Client: A histidine sits on a loop beside a helix in my target, a DUF4262 domain-containing protein from Streptomyces. What would suit that site in a nanobody?

The target sequence is: MTRHDRYLQRLAEQVAARGYAVPHIFPVPDSGQPPYAYTVGLHVTHGYELAFSGLPGIASDVLGLLAEALAERGTTPAEGLAVDGLLHDGYSIRLRPVSDSARFPVIGALFPDLPALPAIWQALWPDPGHRFPGDADCRTTAAAQALL

The starting nanobody is: QVQLVETGGGLVQAGGSLRLSCAASGRISRVPGMAWFRQAPGTEREFVALIRRAGSTEYADSVKGRFVISRDNDKNMAYLQMNSLKSEDTAIYYCGALRGLSLHFTTDEEDYYYWGQGTQVTVSS

Consultant: That is the target's His88, numbering each chain sequentially, with no antibody scheme. All structures and binding effects here are predicted by computation, not measured in a laboratory. Each step is compared with the parent sequence, the best design so far.

Client: What does Ser56→Leu do in the nanobody's CDR2?

Consultant: It comes out behind in the prediction. A small hydroxyl side chain becomes larger and hydrophobic, but neither design has a reliable placement on the target, so the cause is unclear.

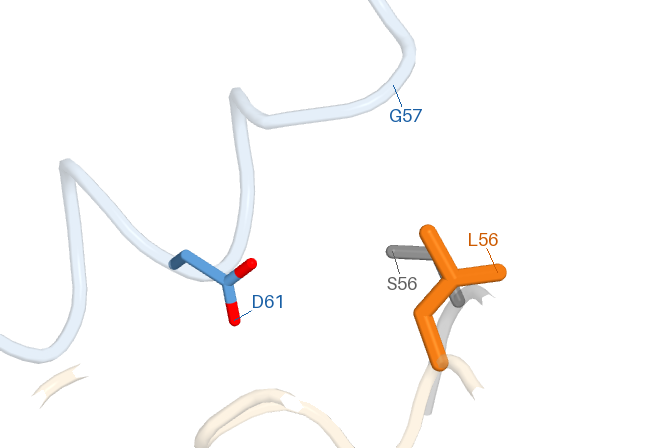
Ser56→Leu near target Gly57 and Asp61, with the old side chain gray, the new one orange and target residues blue. Dashes in these pictures mark polar contacts in a single prediction; the description keeps to bonds found in a majority of the models.

Client: And Leu101→Gly, in CDR3?

Consultant: The modelled interaction gets weaker. Glycine removes a hydrophobic side chain and adds flexibility, though with both placements uncertain I cannot name a lost contact.

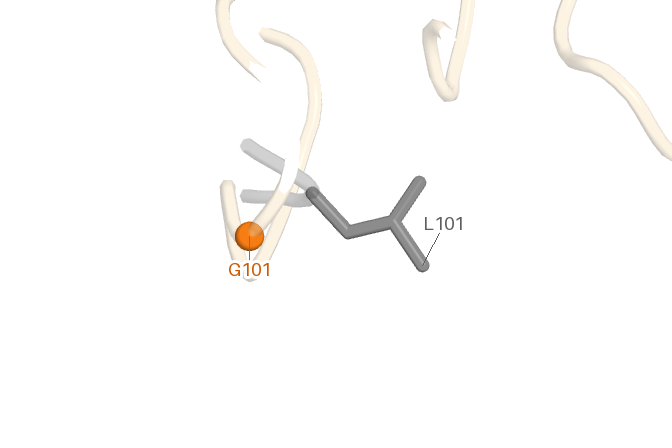
Leu101→Gly, with the old binder laid onto the new pose and no target residue close enough to draw.

Client: What about Ser102→Val, next door?

Consultant: The prediction is essentially unchanged. A branched, nonpolar side chain leaves the docking unresolved, and the starting design remains the parent sequence.

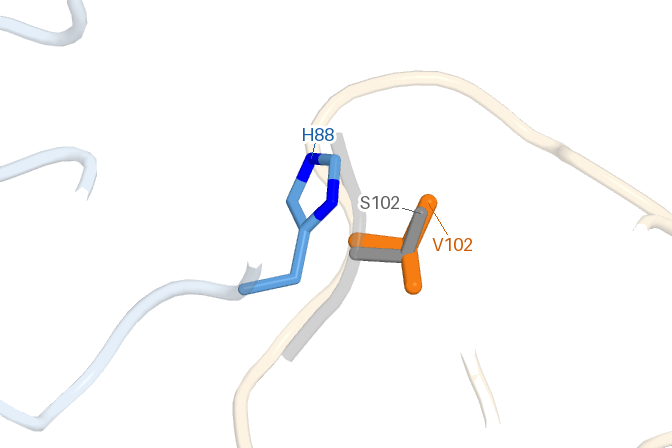
Ser102→Val beside target His88.

Client: How does Arg52→Trp fare in CDR2?

Consultant: It is expected to reduce affinity. A flexible, charged side chain becomes a bulky double ring, but there are no trustworthy contacts to explain the result.

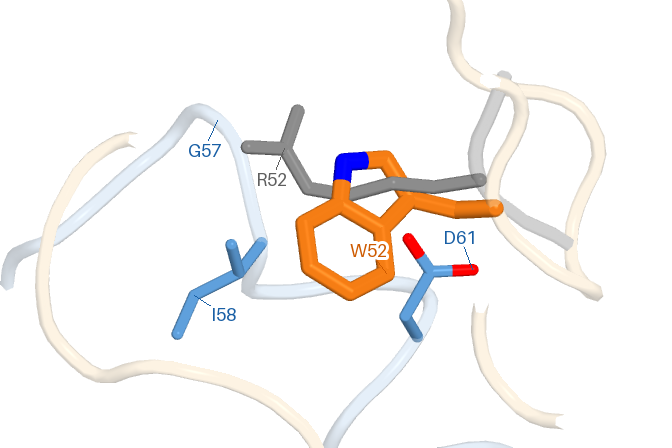
Arg52→Trp with target Gly57, Ile58 and Asp61.

Client: And Ser102→Thr in CDR3?

Consultant: The modelled interface improves, and this becomes the parent sequence. The nanobody now takes a credible position, with Thr102 against target His88. Threonine is branched like valine and has a hydroxyl like serine. Since neither of those settles the docking, the combination may be what helps.

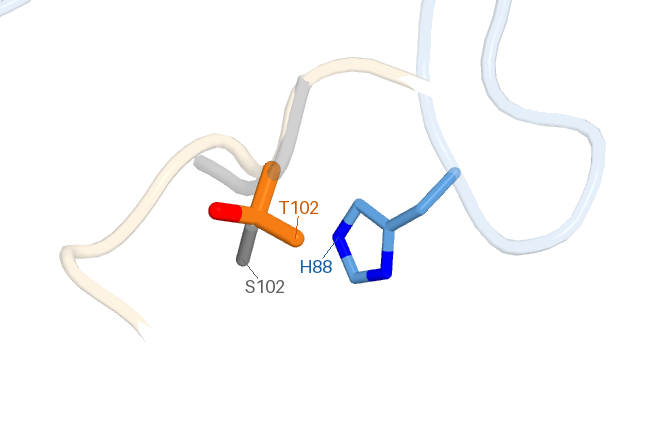
Ser102→Thr beside target His88.

Client: What happens with Leu103→Ile in the same loop?

Consultant: It comes out behind in the prediction. Leu103 rests against target Leu87 and Pro126, whereas isoleucine leaves the placement uncertain. Both are hydrophobic and equal in size, which suggests that shape matters here.

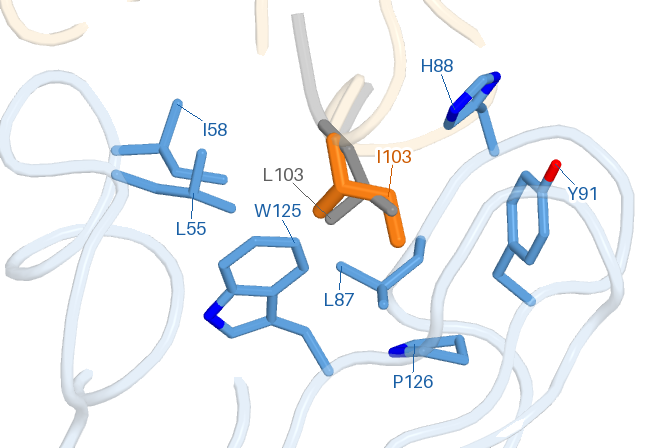
Leu103→Ile among target residues including Leu55, Leu87, Trp125 and Pro126.

Client: And Leu101→Thr?

Consultant: The modelled interface deteriorates sharply. Leu101 nestles among target Ile58, Asp61, Val62 and Leu65, while its backbone hydrogen-bonds to the backbones of target Leu86 and His88. With threonine, no dependable arrangement remains. It is probably too short and polar for this largely hydrophobic patch.

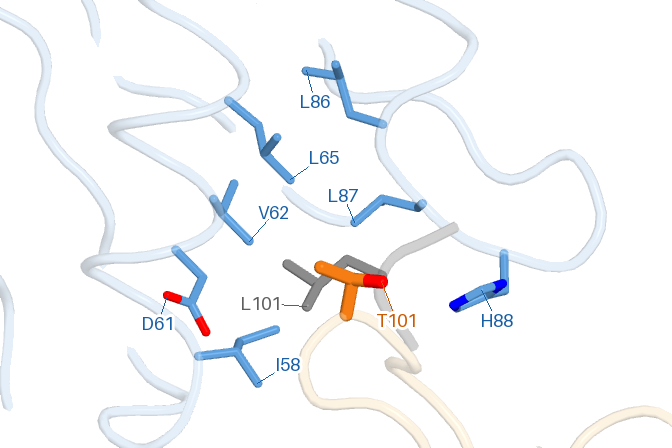
Leu101→Thr with target Ile58, Asp61, Val62, Leu65 and Leu86 through His88.

Client: What does Leu103→Gln do?

Consultant: It is expected to reduce affinity greatly. The docking becomes unreliable, plausibly because a polar amide is a poor replacement for leucine against nonpolar target Leu87 and Pro126.

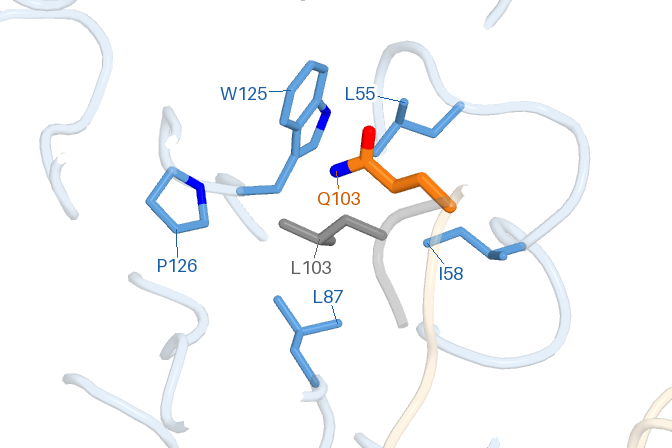
Leu103→Gln with target Leu55, Ile58, Leu87, Trp125 and Pro126.

Client: How about Pro32→Met, in CDR1?

Consultant: That comes out far behind in the prediction. Pro32 only grazes target Asp61 and Leu65, yet methionine leaves the complex poorly defined. Such light contact does not explain so large an effect. Proline's ring may instead hold the loop in shape.

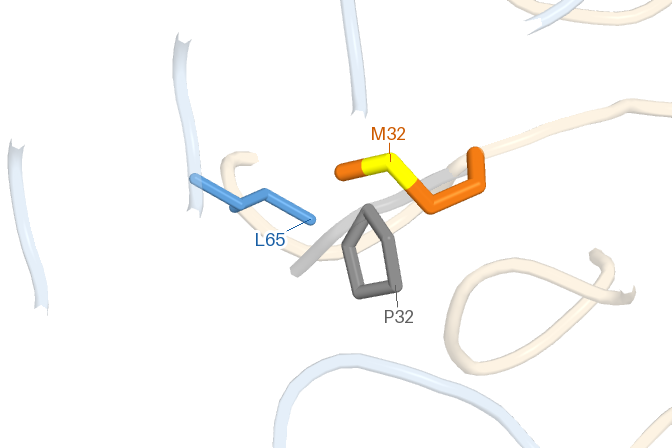
Pro32→Met near target Leu65.

Client: And Arg53→Asn, in CDR2?

Consultant: The modelled interaction gets weaker. Arg53 lies against target Leu65, forms a salt bridge with Glu68 and hydrogen-bonds through its backbone to Asp61. The asparagine variant has no clear placement. A small polar side chain may suit this helix face poorly, but I cannot single out one contact as the cause.

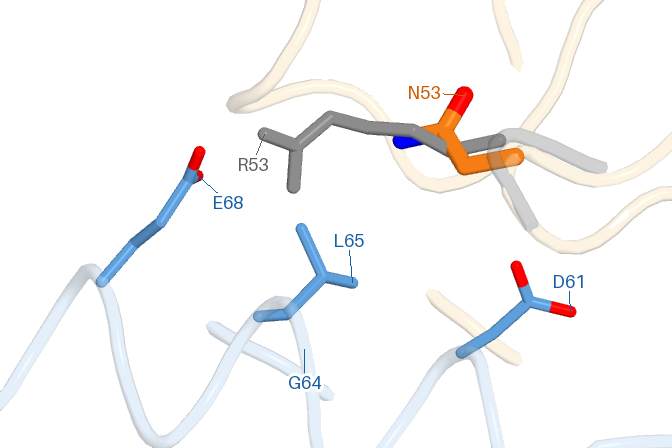
Arg53→Asn with target Asp61, Gly64, Leu65 and Glu68.

Client: What comes of Leu101→His in CDR3?

Consultant: A large reduction in affinity is expected, and the docking is no longer dependable. Histidine offers bulk, but its flat, polar ring probably cannot match leucine against target Ile58, Val62 and Leu65. Together with glycine and threonine, it points to a need for both reach and hydrophobicity.

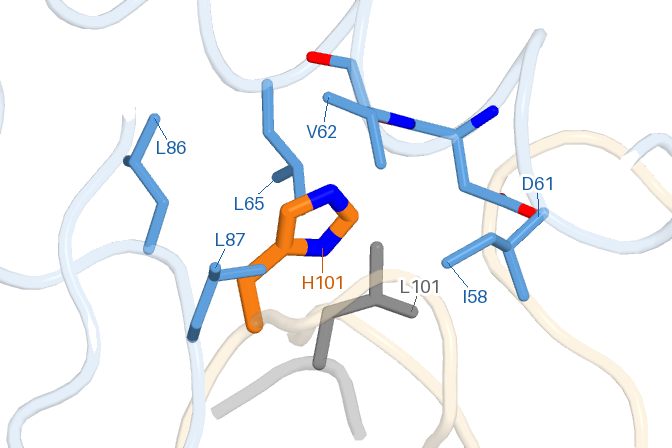
Leu101→His, with the variant laid onto the earlier design's pose, among target residues including Ile58, Val62 and Leu65.

Client: And Ser56→Thr in CDR2?

Consultant: The modelled interface deteriorates. Ser56 hydrogen-bonds to the backbone of target Gly57. Threonine keeps a hydroxyl, yet the placement becomes doubtful. Since leucine also falls behind here, there may be little room beyond a serine.

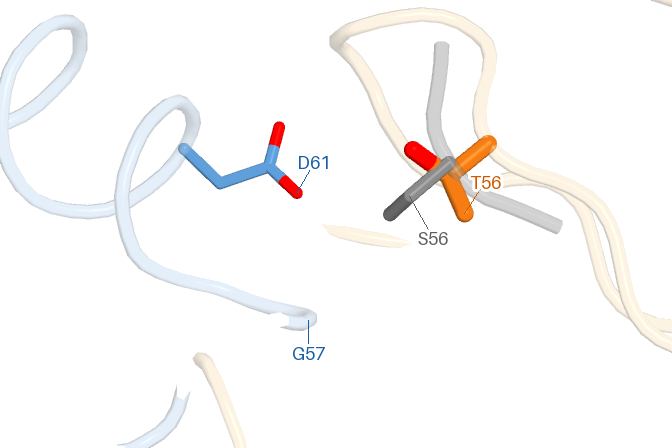
Ser56→Thr near target Gly57 and Asp61.

Client: What about Gly100→Lys in CDR3?

Consultant: It is expected to enhance affinity greatly, and it joins Thr102 in the parent sequence. Glycine merely brushes target Leu86, Leu87 and His88, while lysine lies along Gly85, Leu87 and His88. The nanobody's Leu103 also gains contact with target Tyr91. No salt bridge appears, so the benefit may come from lysine's long hydrocarbon stem or a less flexible backbone.

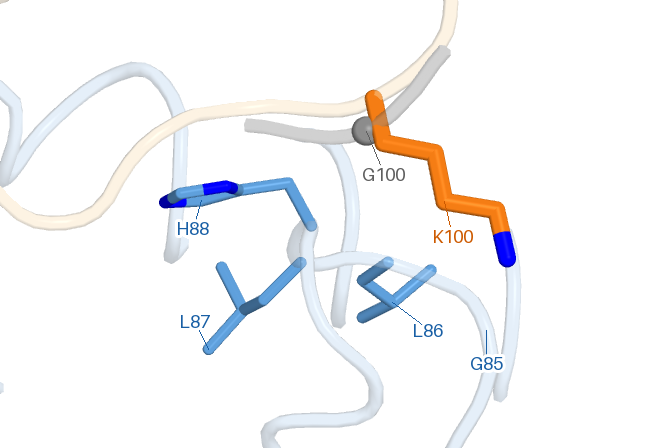
Gly100→Lys with target Gly85, Leu86, Leu87 and His88.

Client: And Asp111→Pro, further along CDR3?

Consultant: The modelled interaction gets much stronger, so this swap is kept too. Aspartate hardly reaches target His88, whereas proline sits against it. Elsewhere, the nanobody's Glu110 gains a hydrogen bond to His88, its Leu103 reaches target Trp125, and its His104 meets target Leu55. Proline may both supply a nonpolar surface and stiffen CDR3 in a useful shape.

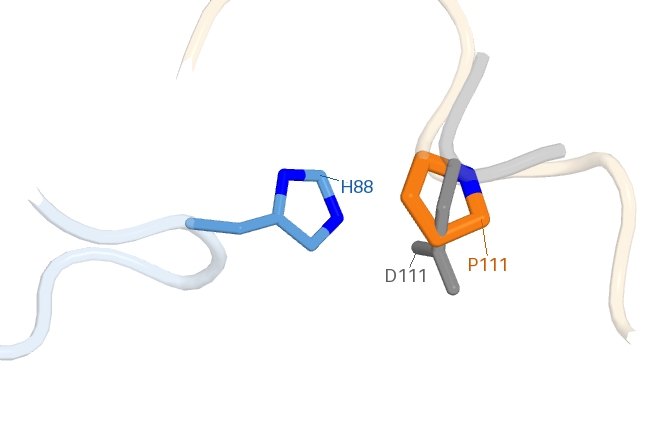
Asp111→Pro beside target His88.

Client: What does Val31→Leu do in CDR1?

Consultant: The prediction stays about level, and the parent sequence keeps valine. Neither residue touches the target consistently, so the extra carbon probably has little to act on.

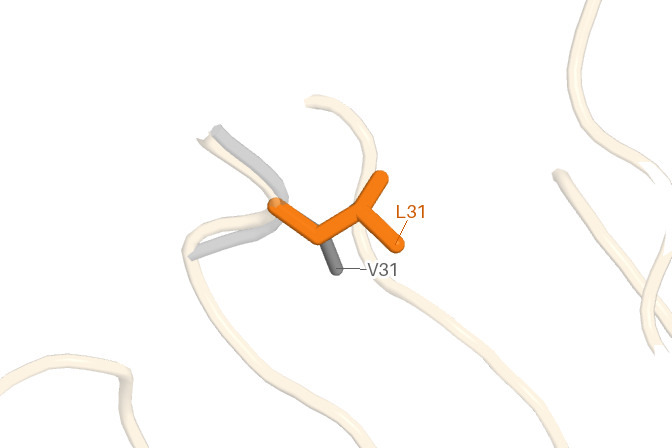
Val31→Leu, with no target residue close enough to draw.

Client: How does Pro111→His fare in CDR3?

Consultant: It comes out far behind in the prediction. Histidine still meets target His88, but other contacts shift. The backbones of nanobody Leu103 and His104 gain hydrogen bonds to His88, and its Ser56 settles against target Gly57. Meanwhile, nanobody Arg30 loses its salt bridge with target Glu72, Leu101 loses target Ile58, and His104 loses target Leu55. This supports the idea that proline organizes the loop, and the new hydrogen bonds apparently do not make up for the losses.

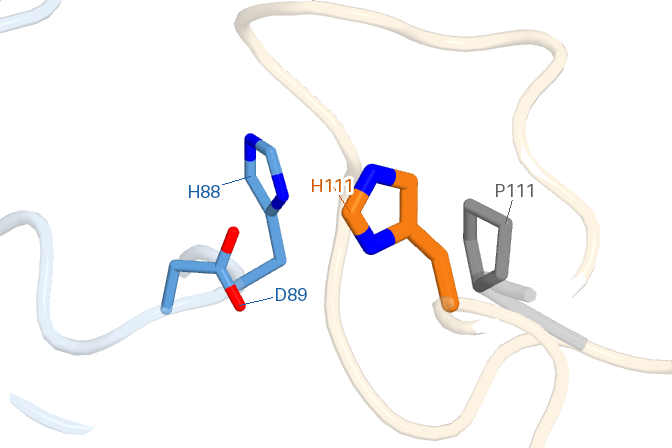
Pro111→His near target His88 and Asp89.

Client: And Arg53→Tyr in CDR2?

Consultant: Predicted affinity is about the same, so arginine stays. Tyrosine preserves the backbone hydrogen bond to target Asp61 but gives up the salt bridge with Glu68. The nanobody's Arg30 also trades its salt bridge with target Glu72 for contact with Leu65. Those charge pairs therefore look replaceable, and asparagine's setback, in an earlier parent sequence, may reflect size more than charge.

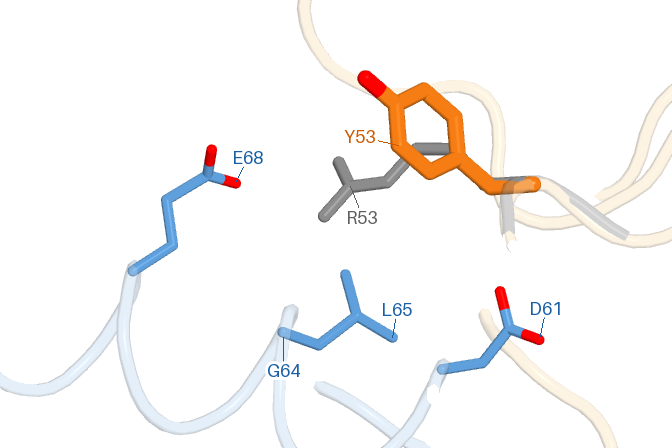
Arg53→Tyr with target Asp61, Gly64, Leu65 and Glu68.

Client: What about Arg52→Tyr beside it?

Consultant: The modelled interaction holds roughly steady, and the swap is not carried forward. Tyrosine loses arginine's hydrogen bond to the backbone of target Gly57 but still lies against Ile58 and Asp61. That packing may matter more than the bond, although tryptophan's less certain result cautions against assuming that any large residue will do.

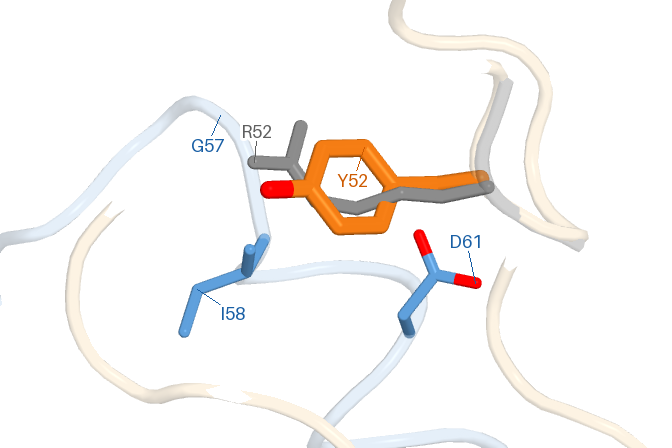
Arg52→Tyr with target Gly57, Ile58 and Asp61.

Client: Which design is best overall?

Consultant: The one carrying Gly100→Lys, Ser102→Thr and Asp111→Pro, all in CDR3. It comes out far ahead of the start in the prediction, with a confidently modelled interface.

Its sequence is: QVQLVETGGGLVQAGGSLRLSCAASGRISRVPGMAWFRQAPGTEREFVALIRRAGSTEYADSVKGRFVISRDNDKNMAYLQMNSLKSEDTAIYYCGALRKLTLHFTTDEEPYYYWGQGTQVTVSS

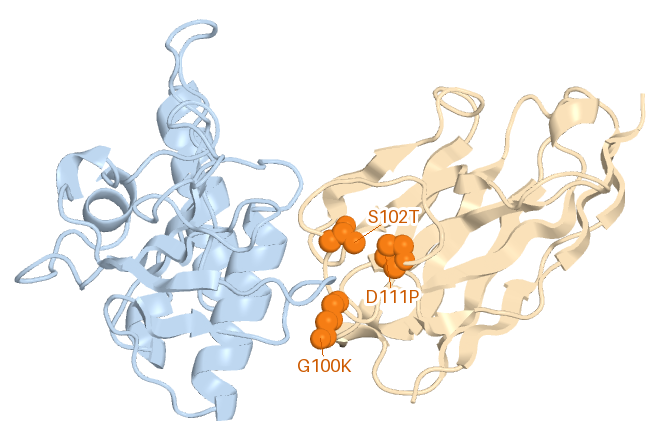
The whole final complex, with the target pale blue, the binder pale orange and side chains that differ from the start as orange spheres.

Client: So what does this target want from a binder?

Consultant: The predictions favor a CDR3 anchored by two leucines. Leu101 fits against target Ile58, Val62, Leu65 and Leu87 while its backbone pairs with Leu86 and His88. Leu103 covers target Leu55, Tyr91, Trp125 and Pro126. Around target His88, they favor a long side chain such as lysine at 100, threonine at 102 and proline at 111, with the nanobody's Glu110 adding a hydrogen bond despite lying near the like-charged target Asp89.

In CDR2, the favored arrangement has the backbones of Arg53 and Ala54 hydrogen-bonding to target Asp61, and a small serine at 56 bonding to target Gly57. Either 52 or 53 tolerates tyrosine in place of arginine, without a predicted gain.

The predictions argue against smaller, polar or differently branched replacements for the two leucines, against enlarging Ser56, and against tryptophan at 52 or asparagine at 53. They also favor keeping the nanobody's Pro32 and Pro111, which appear to matter more than their direct contacts suggest.